Researcher: The target is a phage tail assembly protein from Azospirillum, possibly one domain of it: MDNETQTQPDELVIELRKPVELTGKVYPELRLREPTCGEVAAAQKAGGGMVADIILVSLVSGVPKPAVEKIGYRDAKQAVDYLAGFM

The starting antibody Fv, with heavy (HC) and light (LC) chains each numbered sequentially, is: VH: EVQLVESGGGLVQPGGSLRLSCAASGFSISGRIMHWVRQAPGKGLEWVASIRALFGGISYADSVKGRFTISADTSKNTAYLQMNSLRAEDTAVYYCARETKPRYDPERKRYYRTIAYWGQGTLVTVSS VL: DIQMTQSPSSLSASVGDRVTITCRASQSFDDYVAWYQQKPGKAPKLLIYSDSNLQSGVPSRFSGSRSGTDFTLTISSLQPEDFATYYCQQSDFYPVTFGQGTKVEIK

Modelled complex:
């Protein structure tokens, strides 16, 4: 077993390397918090893999899914790793 | 204790297929990133593929794209590598490996992962 | 792709010597480097993670450091059991890449 319990920050702010634009609105960052059980369930119901990751990031950050889909992989990986720390 | 046990290696002719298995114990592969890394005789380590078992994407090395398929079955706690259209240059010991959980570095404000657990390897020989 | 160029490809040293192995990334990246030791017929073993942190059970004679795109593994006083091949590794970008390896032989 990984022998490490890690204290997650209550909020993680990821400043995007390339801000994302959708319908005239610019999203320069992701603000993430611990997901609720309902949010995890909703993401898992939609499918596996990257699809579930995108949905969970969207639900937790409030950033629309189409905008989350445009986030660069290096920033998306940080978001996914933060959220994985709660599960 | 974490254990990874590869199986399914052997001798195969060029153009043939093999399926490698990586049976995990001491942890659940759900939510983990699993890797296949190979090493040709007398050569260095070459990453082949990665999968995040439940939520993850899949990535392949260019040398195997379209020929190899990585997968995972969480109910069997096992990762797989389906190898098709095998070539002589695919001859190698194939290792299954697992990343640690993501760790937070508060100084750099970044998460990182490390490949920390390796199986014993299984030999694949592709020869006429 | 980030290429990791490792040097030297091999070296010979005496027990007690200070050994330095260098790995250079082809471009800057924000993530971390790990170092592995591999003995003949065995799987690689993690020595150093996140550039400079020792994995549990690794002797304190091993250390890692970073300066820009240069990453260094140092063995402060070489021991007979340190005869092995050493690899650096990055995983910030896919493909995951390893250095070519450095074979350390003890005189």
């Amino acid at each position: 077993m990984d022998n490490e319990t890690q204290t997650q920050p209550d909020e993680l702010v990821i400043e995007l390397r390339k801000p994302v634009e959708l319908t005239g609105k610019v999203y320069p960052e992701l603000r993430l918090r611990e997901p609720t059980c309902g949010e995890v369930a909703a993401a898992q119901k939609a499918g596996g893999g990257m699809v579930a990751d995108i949905i969970l990031v969207s639900l937790v950050s409030g950033v629309p899914k189409p905008a989350v889909e445009k986030i660069g992989y290096r920033d998306a990986k940080q978001a996914v790793d933060y959220l994985a720390g709660f599960m | 204790e974490v254990q990874l046990v590869e199986s399914g290696g052997g001798l195969v002719q060029p153009g043939g297929s093999l399926r490698l298995s990586c049976a995990a114990s001491g942890f659940s592969i759900s939510g983990r990133i699993m890797h296949w890394v190979r090493q040709a005789p007398g050569k260095g380590l070459e990453w082949v593929a990665s999968i995040r078992a439940l939520f993850g994407g899949i990535s392949y090395a260019d040398s195997v794209k379209g020929r190899f398929t990585i997968s995972a079955d969480t109910s069997k706690n096992t990762a797989y590598l389906q190898m098709n259209s095998l070539r002589a240059e695919d001859t190698a010991v194939y290792y299954c490996a697992r990343e640690t959980k993501p760790r937070y570095d508060p100084e750099r404000k970044r998460y990182y992962r490390t490949i920390a657990y390796w199986g014993q390897g299984t030999l694949v020989t592709v020869s006429s | 792709d980030i290429q990791m160029t490792q040097s030297p490809s091999s070296l010979s040293a005496s027990v007690g010597d200070r050994v330095t192995i260098t790995c250079r990334a082809s471009q800057s990246f924000d993530d971390y480097v790990a170092w592995y030791q591999q003995k003949p017929g065995k799987a690689p073993k993690l020595l150093i993670y996140s550039d400079s942190n020792l994995q549990s059970g690794v002797p304190s004679r091993f250390s890692g450091s970073r300066s820009g795109t240069d990453f260094t593994l140092t063995i402060s006083s070489l021991q007979p059991e340190d005869f092995a091949t050493y690899y650096c590794q990055q995983s910030d970008f896919y493909p995951v890449t390893f250095g070519q390896g450095t074979k350390v032989e003890i005189k």

All structures and binding outcomes here are computed, not measured.

Evaluate HC Y104F and Y111R with LC S91H.

Modeller: In CDR-H3, HC Tyr104 lies against target Pro9 and Leu12, while HC Tyr111 hydrogen-bonds to target Gln8 and nestles among Leu12, Asp81 and Tyr82. The LC Ser91 backbone bonds to target Lys77. Predicted affinity falls sharply, with no reliable pose. Arginine may suit that partly hydrophobic patch poorly, though no replacement is isolated.

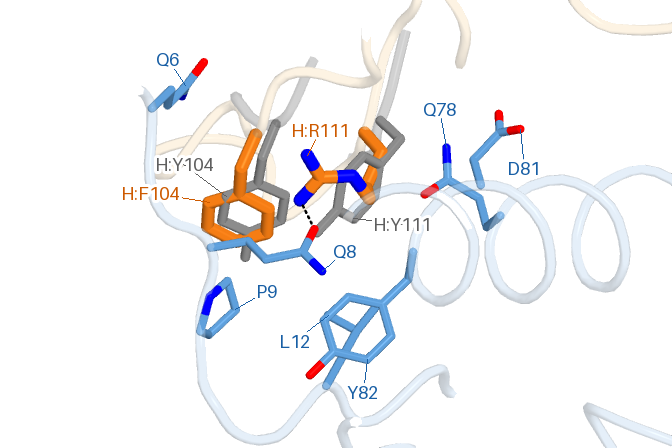
HC Y111R and Y104F near target Pro9, Leu12 and Tyr82, with old side chains gray, new ones orange and target residues blue. Throughout, dashed lines are the polar contacts of just the one model drawn; the text counts only contacts that most of the models share.

Researcher: Would HC L54F and R113G with LC Y94F improve binding?

Modeller: HC Leu54 in CDR-H2 grazes target Gly48 and Gly49, HC Arg113 salt-bridges to target Asp81, and LC Tyr94 rests on target Tyr73. Probably not; predicted binding is worse and the pose uncertain. Losing the salt bridge is one plausible cause.

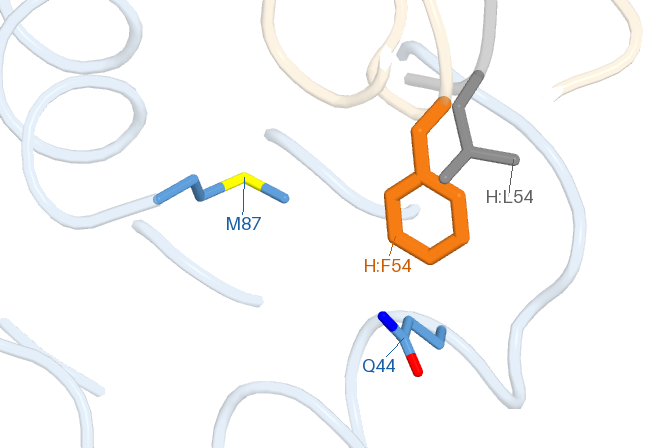
HC L54F near target Gln44 and Met87.

Researcher: HC L54S, G56E and Y104L: tighter, looser or the same?

Modeller: HC Leu54 and Gly56 both skim target Gly49, while HC Tyr104 covers target Pro9 and Leu12. About the same, as modelled. The serine barely reaches the target and the glutamate makes no lasting contact. HC Leu104 keeps Pro9 and the backbone bond to target Gln6, so a ring seems dispensable there.

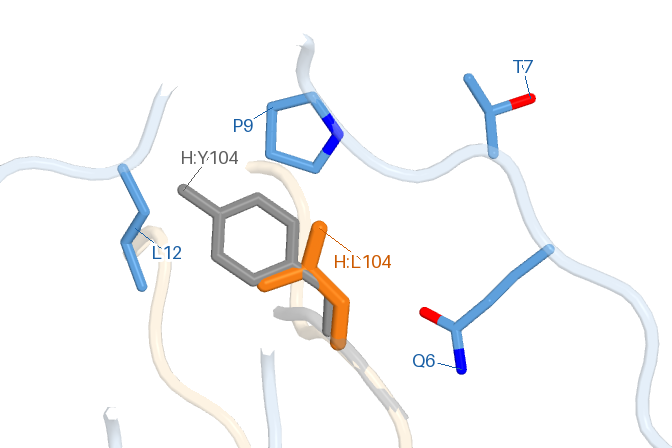
HC Y104L near target Gln6, Pro9 and Leu12.

Researcher: What is the effect of HC G56D, Y104I and R113G?

Modeller: These alter a marginal CDR-H2 contact, the packing on target Pro9 and the salt bridge to target Asp81. Predicted affinity decreases, without a dependable pose. Both mutants carrying HC R113G fare worse, which suggests the arginine matters.

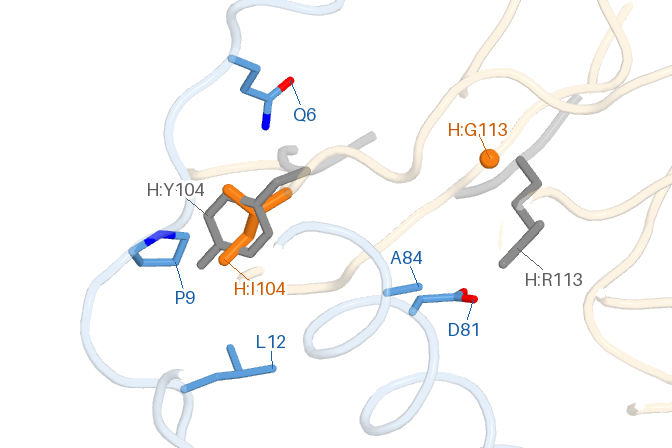
HC Y104I and R113G near target Pro9, Leu12 and Asp81.

Researcher: Would HC T100P alone help?

Modeller: HC Thr100 in CDR-H3 brushes target Asp2. Probably not; predicted binding looks unchanged. Proline packs against Asp2, and HC Arg32 switches from Asp2 to target Glu4, perhaps an even trade.

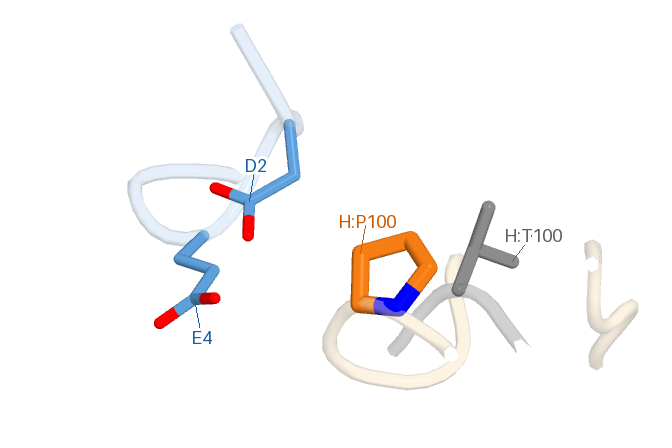
HC T100P near target Asp2 and Glu4.

Researcher: Your verdict on HC R113Y with LC F29L and Y94L?

Modeller: HC Arg113 pairs with target Asp81, LC Phe29 has no stable target contact, and LC Tyr94 meets target Tyr73. Looser, by prediction, with no trustworthy pose. Tyrosine cannot supply arginine's charge, although the LC replacements may contribute.

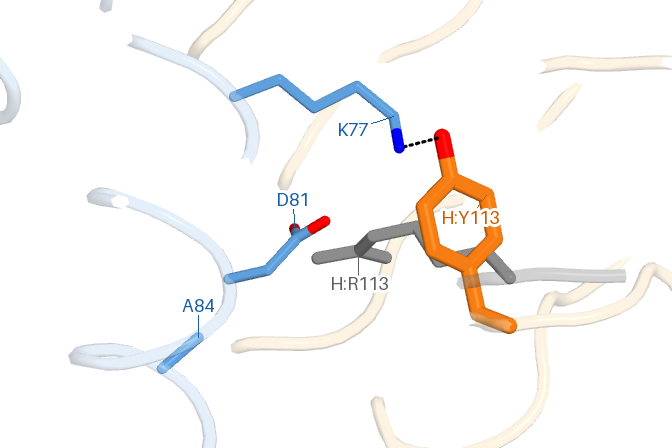
HC R113Y near target Lys77, Asp81 and Ala84.

Researcher: Evaluate HC G56D by itself.

Modeller: HC Gly56 lightly touches target Gly49 and Asp53. There is no discernible effect on predicted affinity. The aspartate only grazes target Met50 and Tyr73, apparently adding little.

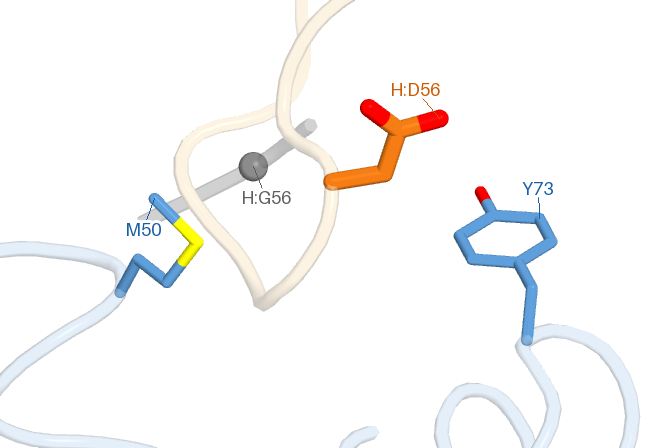
HC G56D near target Met50 and Tyr73, with the old binder overlaid on the new pose.

Researcher: Would HC R103Y and Y111L with LC S91D be better?

Modeller: HC Arg103 salt-bridges to target Glu4, HC Tyr111 packs between target Leu12 and Tyr82, and LC Ser91 bonds to target Lys77. Probably not; the prediction is about level. The pose shifts and salt bridges rearrange. HC Tyr103 meets target Asn3 and Gln6, LC Asp91 keeps the backbone bond, and HC Leu111 still packs on target Asp81 and Tyr82, so another hydrophobic residue may serve there.

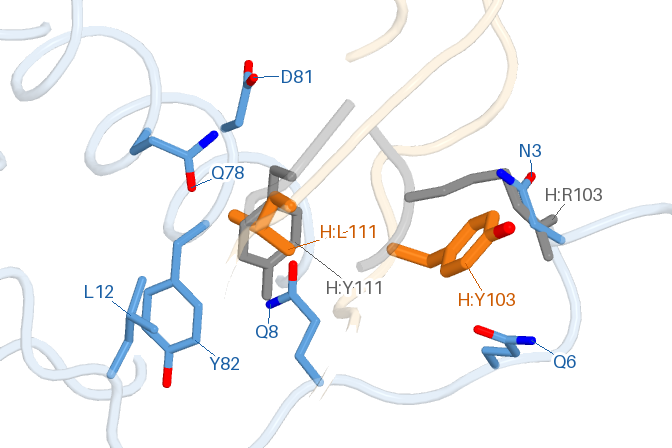
HC Y111L and R103Y near target Asn3, Gln6, Asp81 and Tyr82.

Researcher: Is LC S91P tighter, looser or the same?

Modeller: LC Ser91 in CDR-L3 holds target Lys77 through its backbone. The same, by prediction. Proline keeps only a faint contact, suggesting that this bond is expendable here.

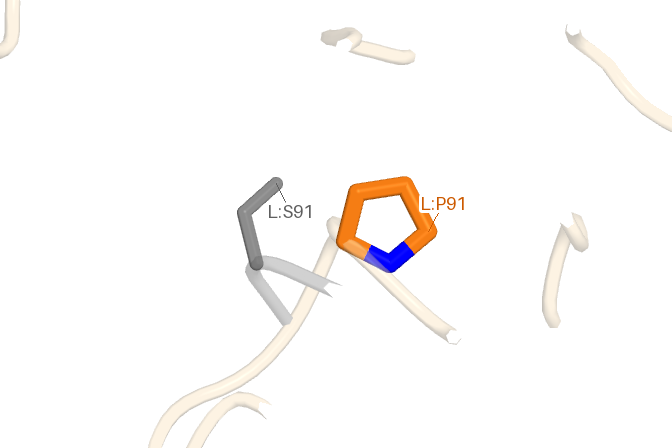
LC S91P, with no target residue close enough to draw.

Researcher: How does HC R110I affect affinity?

Modeller: HC Arg110 in CDR-H3 leans on target Gln78, close to the like-charged target Arg17. Predicted affinity decreases and the pose becomes uncertain, despite removing a possible repulsion. Perhaps branched isoleucine cannot reproduce the long side chain's fit against Gln78.

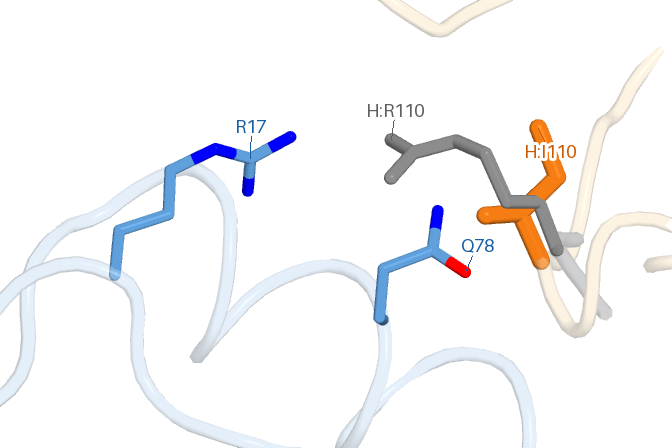
HC R110I near target Arg17 and Gln78.

Researcher: Would HC R98E, Y104D and Y111K help?

Modeller: HC Arg98 salt-bridges to target Asp2, and both tyrosines pack on target Leu12. Probably not; predicted binding is far worse, with no credible pose. An acid facing the target's acidic N-terminus and charges on its hydrophobic patch could each hurt.

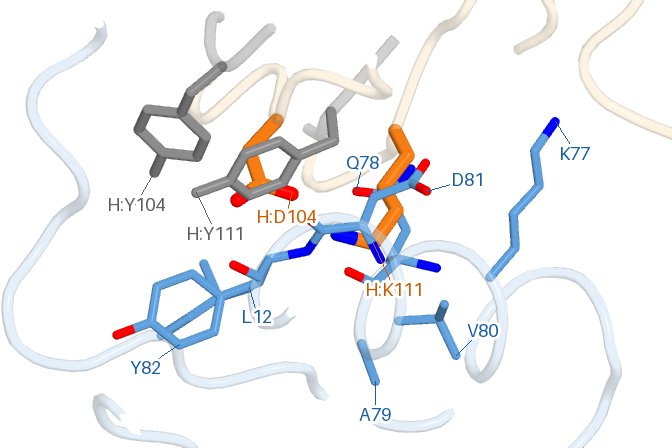
HC Y111K and Y104D near target Leu12, Asp81 and Tyr82, overlaid on the earlier design's pose.

Researcher: Give a verdict on HC G31Y, G57Q and K109N.

Modeller: These positions, one in each HC CDR, make no consistent target contact. Tighter, as modelled, so this mutant becomes the parent sequence. HC Gln57 packs on target Gly49 and hydrogen-bonds to Asp53. HC Tyr31 brushes target Met87, and HC Asn109 skims target Leu12, Val13 and Gln78. The wider footprint may explain the gain, but no single replacement can take credit.

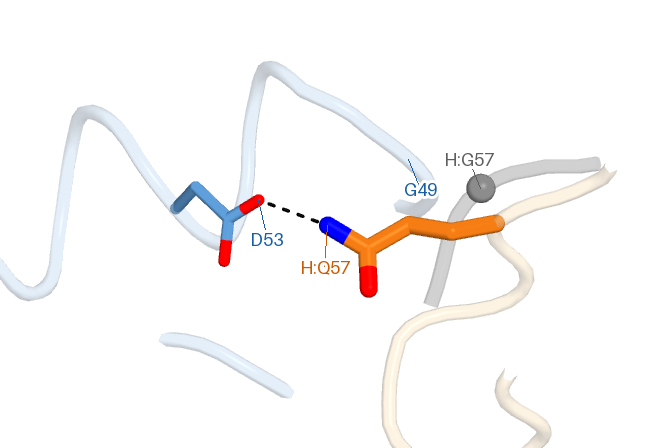
HC G57Q near target Gly49 and Asp53, with the old binder overlaid on the new pose.

Researcher: Evaluate HC G56D in this parent sequence.

Modeller: HC Gly56 now just grazes target Gly49. Predicted affinity increases, and the replacement is carried forward. Aspartate only skims target Gly48 and Gly49, but HC Tyr31 settles onto target Met87. Since the same replacement was neutral earlier, the benefit may be indirect and depend on the new background.

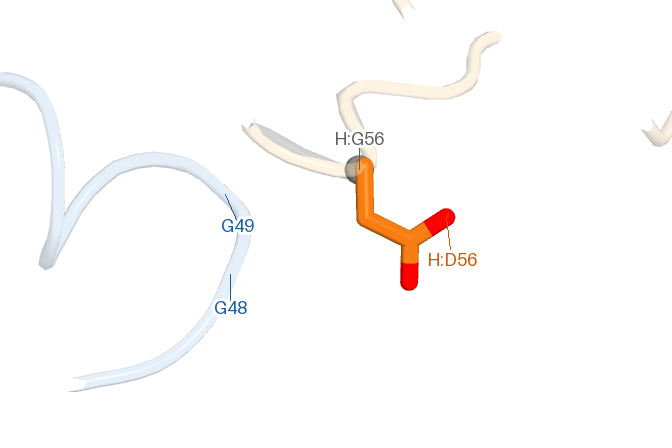
HC G56D near target Gly48 and Gly49.

Researcher: Would HC R98W improve it?

Modeller: HC Arg98, at the base of CDR-H3, has no steady target contact in this parent sequence. Probably not; predicted binding is far worse. Tryptophan makes none either, while HC Arg32 and Gln57 lose bonds to the backbone of target Met87 and Gly49, respectively. Its bulk may disturb the loops; direct contacts don't explain the drop.

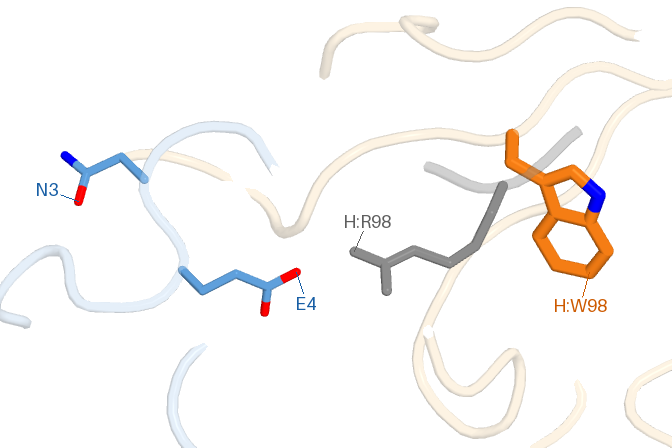
HC R98W near target Asn3 and Glu4.

Researcher: Tighter, looser or the same for HC Y31W, R52T and Y104S?

Modeller: HC Tyr31 rests on target Met87, HC Arg52 brushes target Asp53, Val80, Ala84 and Met87, and HC Tyr104 covers target Pro9. Much looser, by prediction, with no reliable pose. Serine probably gives up packing that leucine preserved, though the other replacements could share the blame.

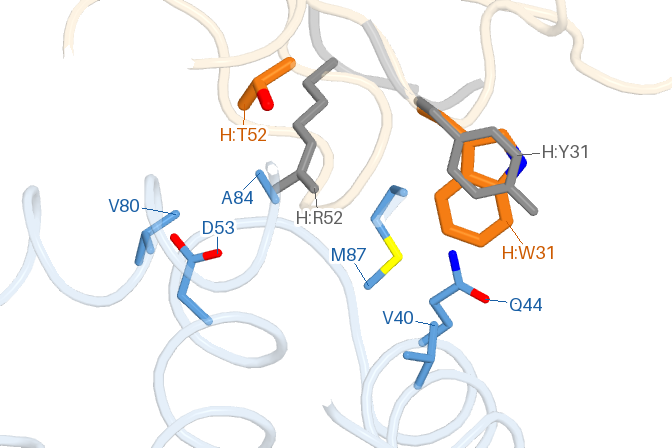
HC Y31W and R52T near target Gln44, Asp53 and Met87.

Researcher: Evaluate HC T100P and R108K with LC S91Y.

Modeller: Neither HC residue holds a target contact, and LC Ser91 barely reaches target Lys77. Predicted affinity increases, giving a new parent sequence. HC Pro100 packs on target Glu4, the neighbouring HC Lys101 and Pro102 gain backbone bonds to target Glu4 and Gln6, and the LC Tyr91 backbone bonds to target Lys77. HC Lys108 stays unengaged. Proline may steady CDR-H3, but it was neutral alone in the starting design.

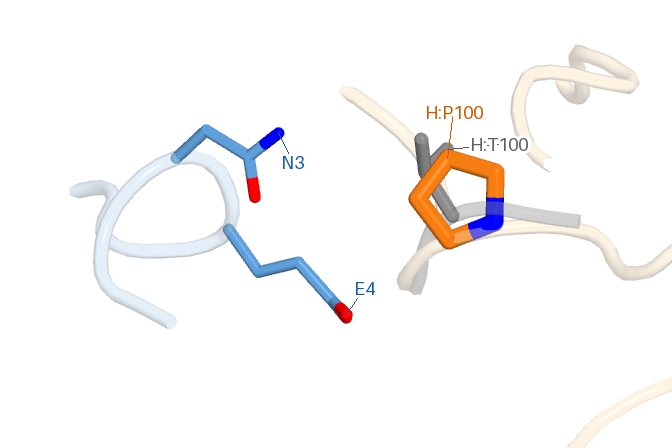
HC T100P near target Asn3 and Glu4.

Researcher: Would HC Q57E, K101R and R113Q be an improvement?

Modeller: HC Gln57 hydrogen-bonds to target Asp53, HC Lys101 touches target Glu4 and Gly85, and HC Arg113 salt-bridges to target Asp81. Probably not; predicted binding is worse. HC Arg101 adds bonds to the target's C-terminal backbone, but HC Glu57 puts like charge beside Asp53, HC Gln113 trades the salt bridge for a hydrogen bond, and LC contacts with target Lys77 disappear. Those losses plausibly outweigh the additions.

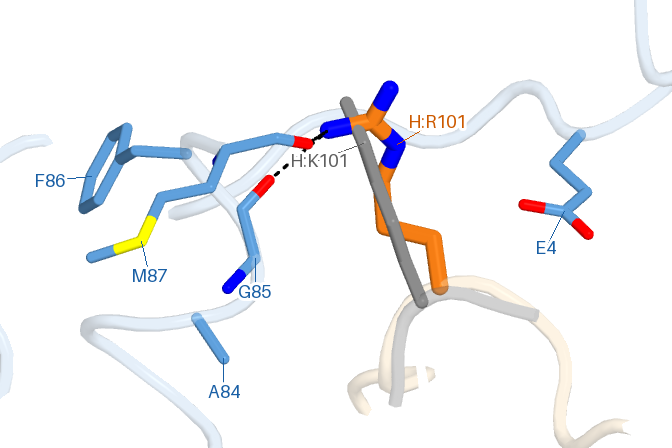
HC K101R near target Glu4, Gly85 and Met87.

Researcher: Which design is best overall?

Modeller: The current parent sequence, predicted to bind far better than the start, carries HC G31Y, G56D, G57Q, T100P, R108K and K109N with LC S91Y: VH: EVQLVESGGGLVQPGGSLRLSCAASGFSISYRIMHWVRQAPGKGLEWVASIRALFDQISYADSVKGRFTISADTSKNTAYLQMNSLRAEDTAVYYCAREPKPRYDPEKNRYYRTIAYWGQGTLVTVSS VL: DIQMTQSPSSLSASVGDRVTITCRASQSFDDYVAWYQQKPGKAPKLLIYSDSNLQSGVPSRFSGSRSGTDFTLTISSLQPEDFATYYCQQYDFYPVTFGQGTKVEIK

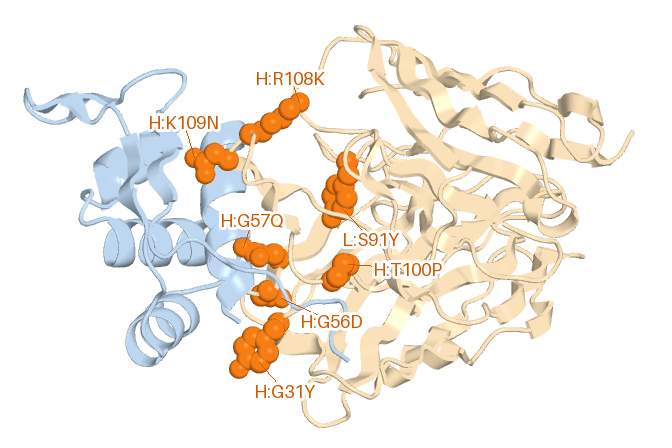
The final complex, with target pale blue, binder pale orange and changed side chains as orange spheres.

Researcher: What does this target want from a binder?

Modeller: The predictions favor matched charges: HC Arg32 and Arg98 for target Glu4, HC Arg113 for target Asp81, and acidic LC Asp30, Asp31 and Asp92 for the patch of target Arg17, Arg74 and Lys77. They favor hydrophobic side chains at HC 104 and 111, against target Pro9, Leu12 and Tyr82, and HC Phe55 against target Ala43, Ala52 and Leu56. Neutral, polar HC Gln57 suits target Asp53, while the CDR-H3 backbone around HC Pro100 binds the target's N-terminal loop.

They disfavor tryptophan at HC 98 and isoleucine at HC 110. On weaker evidence, from combined replacements, they also disfavor removing HC Arg113, an acid at HC 57, and charged or small polar residues in place of HC Tyr104 or Tyr111.